Interviewer: The starting design is a 68-residue minibinder against a bacterial PIN domain nuclease.

The target sequence: MRLLDSNILIYSQLSEYAYLRPFIFDQDSAVSKITQLEVLGFHRLNDEARQYFVSCFQFINLIEINNSIIDRAILLRQQRKMSLGDAIIAATALCYNATIITRNVKDFAEIAHLNVITPFIVNC

The starting binder: MSEEERLLEAIKKMTAEEVEANLDEIAEIAKRNGSSGIRRVFVLLISMAKETGDPQFKKIIRRLARLV

Structure prediction before any mutation:
């Protein structure tokens, strides 16, 4: 299972990041409900982008935030400084044995048993 | 009517089998209409997958993602 963060969806709408689109629509891909909140809750979201993201969240396997995820996120935040969003993503990945797909690998650095990769091509 | 709008109207009248048979051409037309064309085709196909319940549309959407 590959757990996508918000940047994967946001950048995938742009032509220069078309290589991200197979990650979004792959059958092994999933997103957290917290990612839905982050993307669709953005106050400057234009209508065309909103329609695209709504469709993405209807297609991608959407993982609910359950008690096991919250319990794990609590333990993570007790051990290190983490945002609520990052703690939910990390906890979800640990509960599902998923790989986090993100732009910023270091946001999840030093968390034991967590697999994190970036699909972004850095070469200019 | 624009080429993008003609494409979307044509897709709405297709079955999943017809969409798959024409997918290479749909992808080419969508790409030459820019990011807007590509996004609108995905939105339409996902809506059709939901409305019809036909699992073939999921395969079509995954294949389209690799073509564009």
């Amino acid at each position: 299972m590959r757990l996508l963060d918000s940047n994967i969806l946001i950048y995938s709408q742009l032509s220069e990041y078309a290589y991200l689109r197979p990650f979004i629509f792959d059958q092994d891909s999933a997103v957290s409900k917290i990612t839905q909140l982050e993307v669709l809750g953005f106050h400057r979201l234009n209508d065309e982008a909103r329609q695209y993201f709504v469709s993405c969240f209807q297609f991608i396997n959407l993982i609910e935030i359950n008690n096991s995820i919250i319990d794990r996120a609590i333990l993570l935040r007790q051990q290190r400084k983490m945002s609520l969003g990052d703690a939910i993503i990390a906890a979800t990945a640990l509960c599902y044995n998923a790989t986090i797909i993100t732009r910023n690998v270091k946001d999840f650095a030093e968390i034991a048993h967590l697999n994190v990769i970036t699909p972004f091509i850095v070469n200019c | 009517m624009s080429e993008e709008e003609r494409l979307l109207e044509a897709i709405k009248k297709m079955t999943a089998e017809e969409v798959e048979a024409n997918l290479d051409e749909i992808a080419e037309i969508a790409k030459r209409n820019g990011s807007s064309g590509i996004r609108r085709v995905f939105v339409l196909l996902i809506s059709m997958a939901k409305e019809t319940g036909d699992p073939q549309f999921k395969k079509i959407i995954r294949r389209l993602a690799r073509l564009v």

How does it sit?

Designer: Structures and outcomes here are all computed predictions, not measurements. The binder uses its third and fourth helices. Its Phe42, Ile46, Ile61 and Arg62 gather around target Phe25 and Phe59, while its Arg39 and Val43 rest on target Tyr52. This design is our first lead, and each candidate alters whichever binder currently leads.

Interviewer: Do Ile38 to Asp and Ile46 to Thr make a better binder? On helix 3, Ile38 grazes target Arg21, and Ile46 lies against target Ser55 and Phe59.

Designer: No, a worse one is predicted. Asp38 gains a salt bridge to target Arg21, but Thr46 leaves target Phe59, and binder Arg62 loses target Phe25 and Gln27. The lost packing probably outweighs the new charge pair.

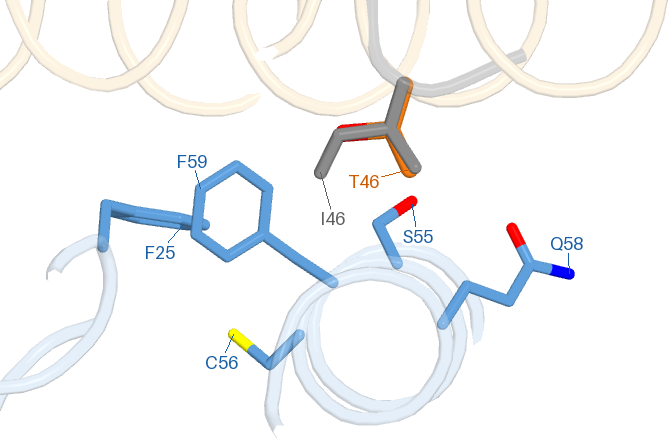
Ile46 to Thr near target Ser55 and Phe59, with the old side chain gray, the new orange and target residues blue. Here and below, any dashes link polar atoms that lie close in one sampled model; the description keeps to bonds found in a majority of the models.

Interviewer: Where does Ile46 to Glu with Arg62 to Glu land? Both original residues touch target Phe59, and Arg62, on helix 4, also hydrogen-bonds to the target's Phe25 backbone.

Designer: Far below the current lead in the predictions. No reliable placement emerges, though two negative charges plausibly suit this aromatic patch badly.

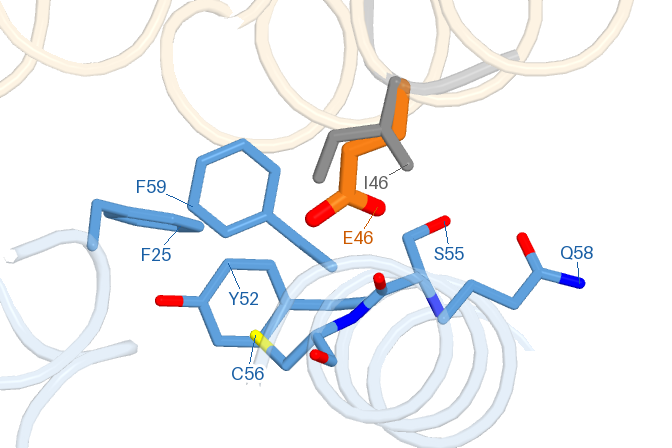
Ile46 to Glu, overlaid on the earlier design's pose, near target Phe25 and Phe59.

Interviewer: Is Phe42 to Asn with Arg62 to Tyr harmful or helpful? Both originals lean on target Phe25.

Designer: Apparently neither, as modelled, so the lead stays. Both replacements still reach Phe25. Binder Arg66 takes over the backbone hydrogen bond and pairs with target Asp26, which may compensate for any loss.

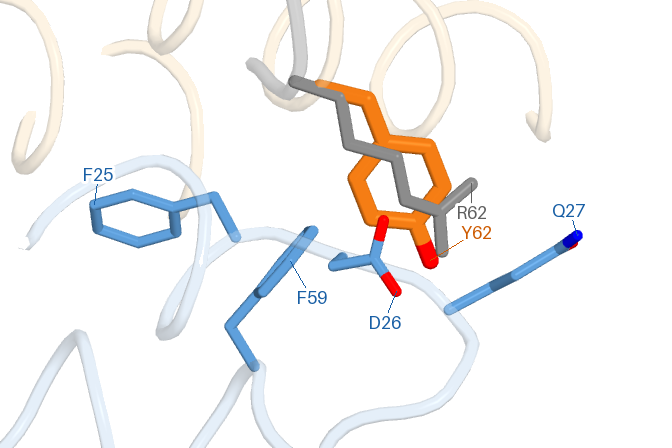
Arg62 to Tyr beside target Phe25, Asp26, Gln27 and Phe59.

Interviewer: Might Lys50 to Ile with Ile61 to Leu bind more poorly? Lys50 skims target Gln58, while Ile61 contacts target Phe25 and Phe59.

Designer: Yes, far poorer binding is expected. Leucine's different branching may fit those rings badly, but the binding arrangement is uncertain and either substitution could be responsible.

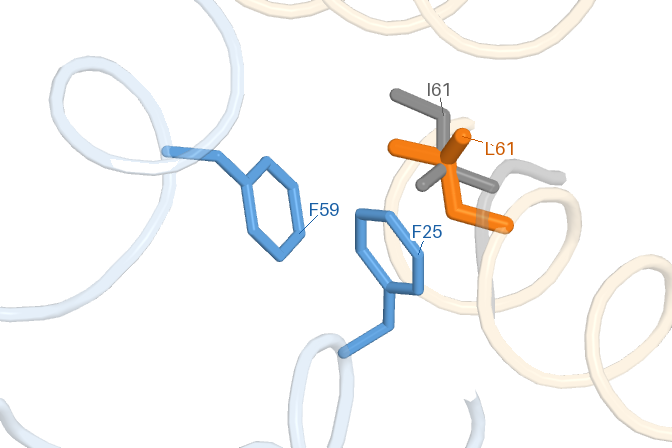
Ile61 to Leu beside target Phe25 and Phe59.

Interviewer: Do Ser35 to Asp and Arg39 to Ile make a weaker binder? On helix 3, Ser35 hydrogen-bonds to target Ser15, and Arg39 salt-bridges to target Glu48 beside Tyr52.

Designer: No, a stronger one is predicted, and it becomes the current lead. Asp35 touches target Leu14 and hydrogen-bonds to both backbone and side chain of target Ser15. Ile39 gives up the salt bridge and nestles against target Gln13 and Tyr52. A carboxylate can accept several hydrogen bonds, which may anchor that target loop, though the two effects aren't separated.

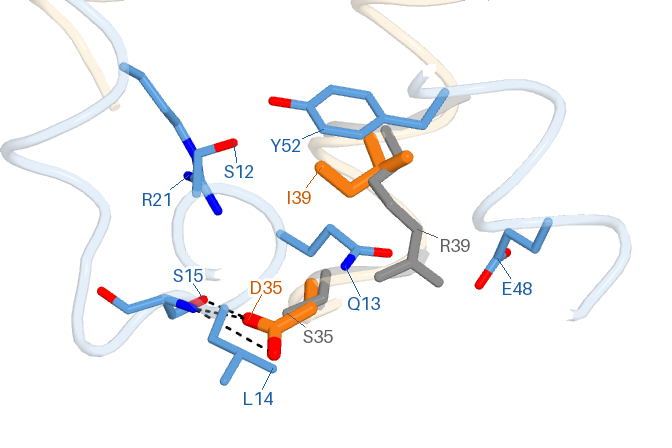
Ser35 to Asp and Arg39 to Ile near target Gln13, Ser15, Glu48 and Tyr52.

Interviewer: Where does Ile39 to Arg with Ile46 to Val land? Ile39 meets target Gln13 and Tyr52, and Ile46 now spans target Phe25, Ser55 and Phe59.

Designer: Below the lead, by prediction. The salt bridge to target Glu48 returns, but Val46 keeps only target Ser55. Valine is probably too short to reach the rings.

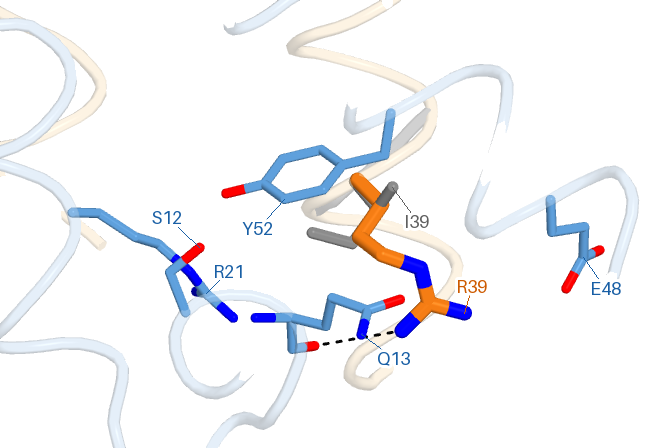
Ile39 to Arg near target Gln13, Glu48 and Tyr52.

Interviewer: Is that same Ile39 to Arg harmful or helpful alongside Arg66 to His? In the lead, Arg66 touches target Pro22 and salt-bridges to target Asp26.

Designer: Neither, the predictions suggest, so the lead stands. Arg39 again pairs with target Glu48, while His66 keeps only target Pro22. The effects may cancel, or both may be small.

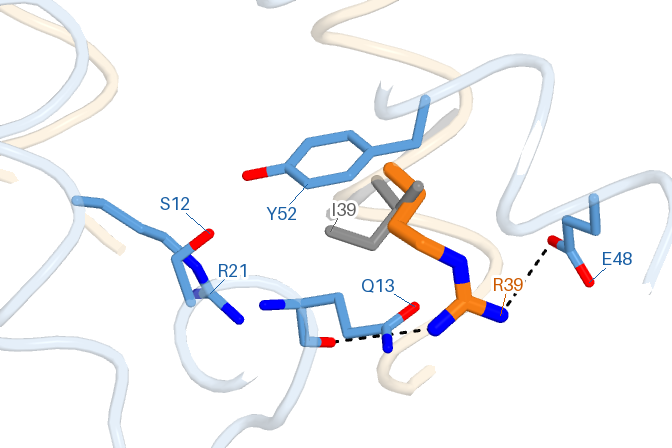
Ile39 to Arg among target Gln13, Arg21, Glu48 and Tyr52.

Interviewer: Might Val43 to Leu with Val68 to Ala bind more poorly? Val43 sits on target Tyr52, and Val68, at the binder's tail, brushes target Ala18 and Arg21.

Designer: Yes, much poorer binding is expected. Leu43 meets target Gln51 instead of Tyr52, and binder Arg66 loses target Pro22. Ala68 remains peripheral, so I suspect leucine's extra bulk, although it isn't tested alone.

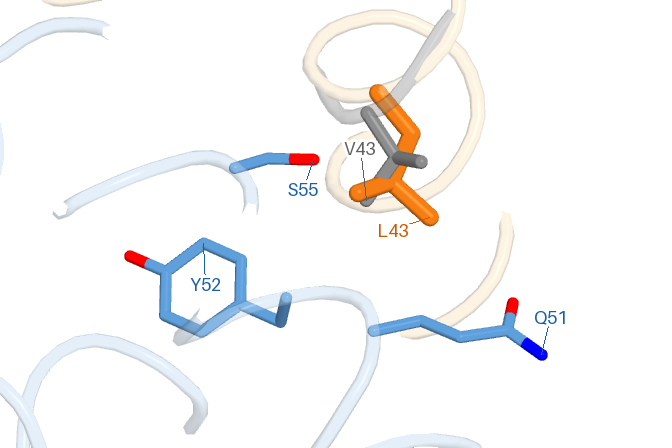
Val43 to Leu beside target Gln51, Tyr52 and Ser55.

Interviewer: Do Asp35 to Trp and Arg62 to Lys weaken the binder? Asp35 holds target Ser15, and Arg62 contacts target Phe25, Gln27 and Phe59.

Designer: Yes, predicted binding is far weaker. Trp35 abandons Ser15 for target Gln13, Arg21 and Tyr52, and binder Val43 loses that tyrosine. Lys62 trades its contacts for a salt bridge to target Asp26. Losing hydrogen bonds at both sites is the likely cost.

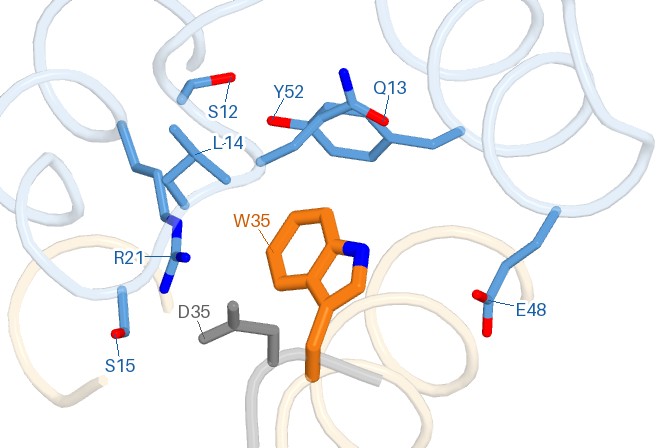
Asp35 to Trp near target Gln13, Ser15, Arg21 and Tyr52.

Interviewer: Where does Glu4 to Ile with Arg66 to His land? Glu4, on helix 1, has no lasting target contact, while Arg66 meets target Pro22 and Asp26.

Designer: Above the lead in the predictions, so both carry forward. Ile4 makes no lasting contact either, and His66 keeps Pro22 but loses the salt bridge. The contacts don't explain this gain.

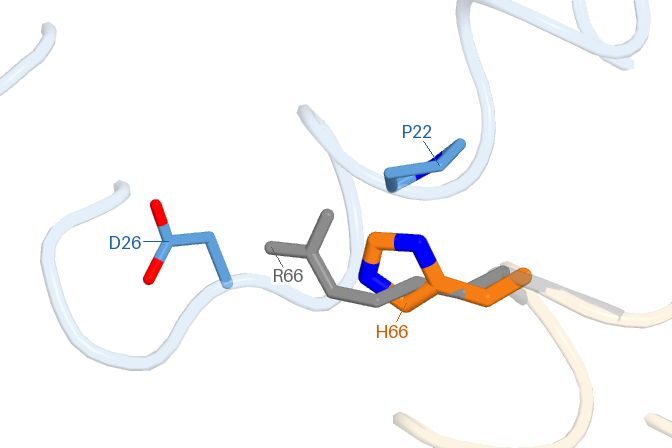
Arg66 to His beside target Pro22 and Asp26.

Interviewer: Is Asp35 to Tyr with Val68 to Leu harmful or helpful? Asp35 engages target Leu14 and Ser15, and Val68 hardly reaches the target.

Designer: Very harmful, as modelled. Tyr35 hydrogen-bonds to target Gln13 instead, and binder Ile39 loses that glutamine. Leu68 stays marginal, so the lost Ser15 bonds seem the likelier cause.

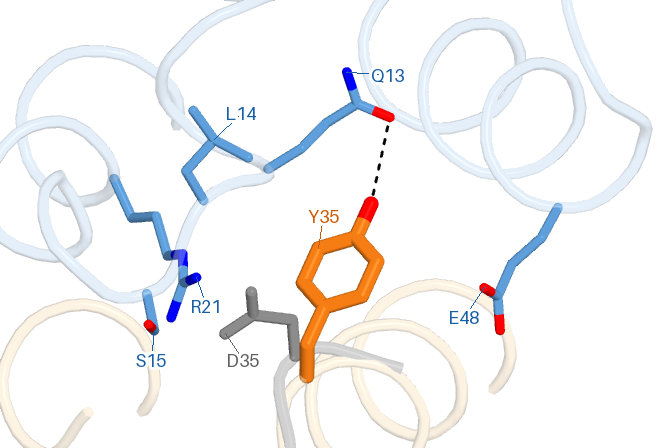
Asp35 to Tyr near target Gln13, Leu14 and Ser15.

Interviewer: Might Asp35 to Leu with Ser36 to Thr bind more poorly? The originals hydrogen-bond to target Ser15 and Glu48, respectively.

Designer: Yes, it is expected to bind far more poorly. Thr36 keeps its hydrogen bond, but Leu35 only rests against target Gln13, and binder Val43 loses target Tyr52. Leucine's side chain cannot hydrogen-bond, which probably releases the loop.

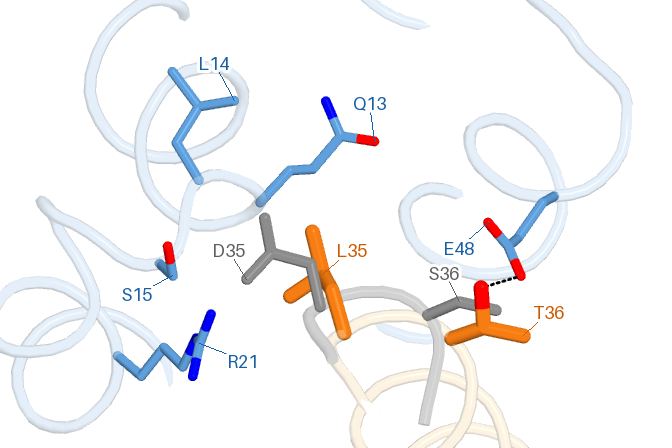
Asp35 to Leu and Ser36 to Thr near target Gln13, Ser15 and Glu48.

Interviewer: Do Asp35 to Glu and Arg40 to Lys make a weaker binder? Asp35 grips that loop, while Arg40 only skirts target Glu48.

Designer: No, predicted binding is about the same, and the lead stays. Glu35 reproduces the bonds to target Ser15, and Lys40 remains at the margin. The carboxylate seems to matter more than its exact reach.

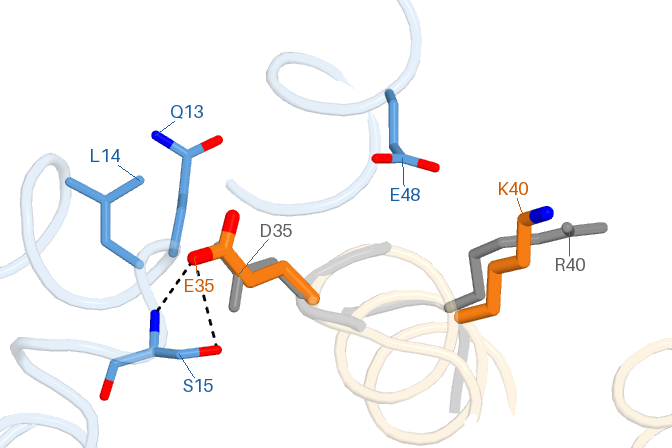
Asp35 to Glu and Arg40 to Lys near target Ser15 and Glu48.

Interviewer: Where does Asp35 to Lys with Ser36 to Tyr land, replacing the partners of target Ser15 and Glu48?

Designer: It is predicted to fall below the lead. Lys35 scarcely meets the loop, and Tyr36 touches Glu48 without a hydrogen bond. Lysine's charged amine cannot accept hydrogen bonds, which may explain part of the drop.

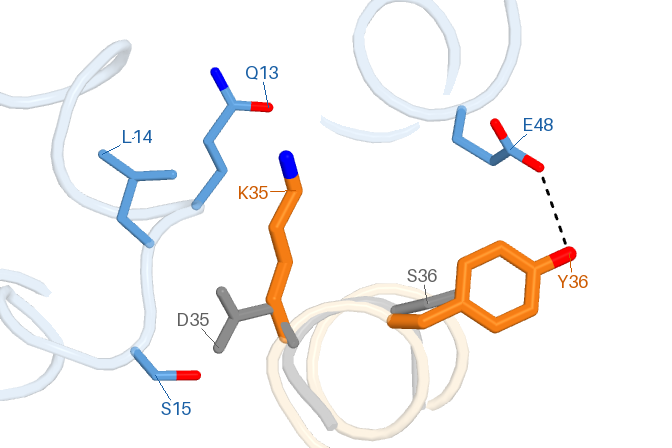
Asp35 to Lys and Ser36 to Tyr near target Ser15 and Glu48.

Interviewer: Is Lys50 to Tyr with Ala65 to Gly harmful or helpful? Lys50 grazes target Gln58, and Ala65 tucks against target Arg21 and Phe25.

Designer: Harmful, the predictions suggest. Tyr50 gains a hydrogen bond to the Gln58 backbone, but Gly65 makes little contact and binder Ile46 loses target Phe25. Glycine may leave a gap and loosen helix 4.

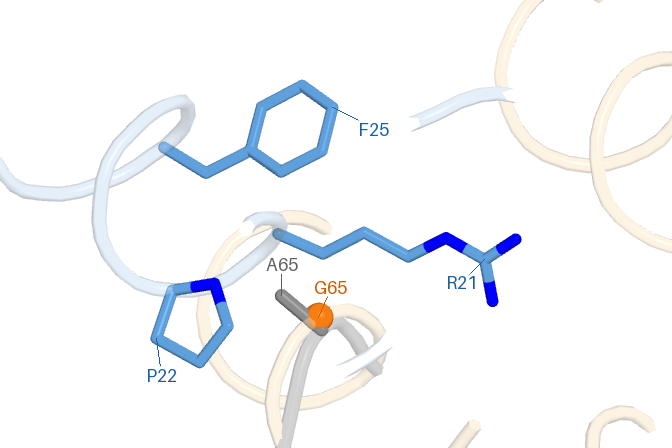
Ala65 to Gly beside target Arg21, Pro22 and Phe25.

Interviewer: Might Ser36 to Lys with Arg40 to Tyr bind more poorly? Ser36 hydrogen-bonds to target Glu48, which Arg40 just brushes.

Designer: Yes, poorer binding is expected. Lys36 forms a salt bridge and Tyr40 a hydrogen bond with that glutamate, so the contacts don't account for the decline.

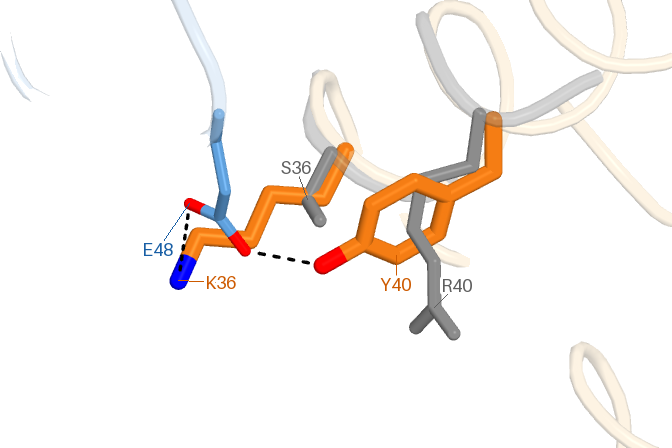
Ser36 to Lys and Arg40 to Tyr beside target Glu48.

Interviewer: Do Asp24 to Glu and Ile38 to Val make a weaker binder? Asp24, on helix 2, has no consistent target contact, and Ile38 now lies against target Arg21.

Designer: No, a stronger one is predicted, and it becomes the lead. Glu24 stays off the interface and Val38 only grazes Arg21, so the contacts offer no clear reason. Glutamate favors helices more than aspartate does, which might help.

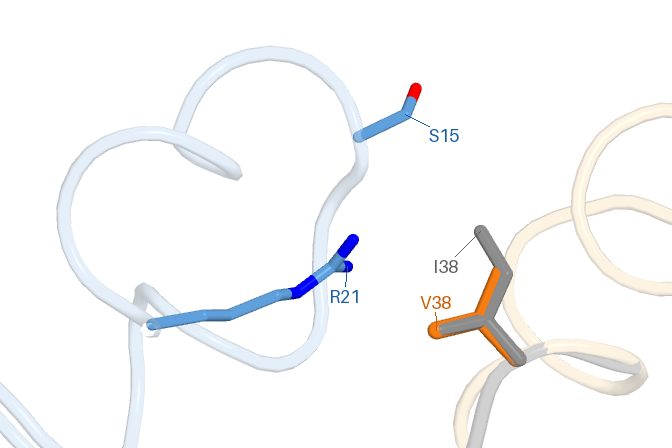
Ile38 to Val near target Ser15 and Arg21.

Interviewer: Which design is best overall?

Designer: That one, carrying Glu4 to Ile, Asp24 to Glu, Ser35 to Asp, Ile38 to Val, Arg39 to Ile and Arg66 to His. It is predicted to bind far better than the start, with a confidently modelled interface.

Its sequence: MSEIERLLEAIKKMTAEEVEANLEEIAEIAKRNGDSGVIRVFVLLISMAKETGDPQFKKIIRRLAHLV

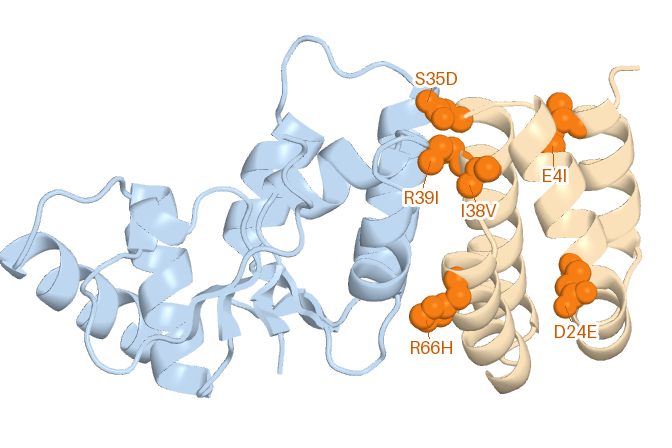
The final complex, with the target pale blue, the binder pale orange and side chains that differ from the start as orange spheres.

Interviewer: What does this target want from a binder?

Designer: The predictions favor a carboxylate, Asp or Glu, at binder position 35 to hold target Ser15, with a small Ser36 bonding to target Glu48. They favor Ile39 and a compact Val43 against target Tyr52, though Arg39 can be tolerated. Around target Phe25 and Phe59, they favor close packing from Ile46, Ile61 and Ala65, supported by Phe42, Lys58 and Arg62, with Asn42 and Tyr62 acceptable together.

They disfavor large hydrophobic or positive side chains at binder position 35, bulk at 36 or 43, shorter or polar residues at 46, and glycine at 65. Those substitutions all come paired with others, so each warning is an inference. An added salt bridge repeatedly fails to improve predicted binding when existing packing or hydrogen bonds are lost.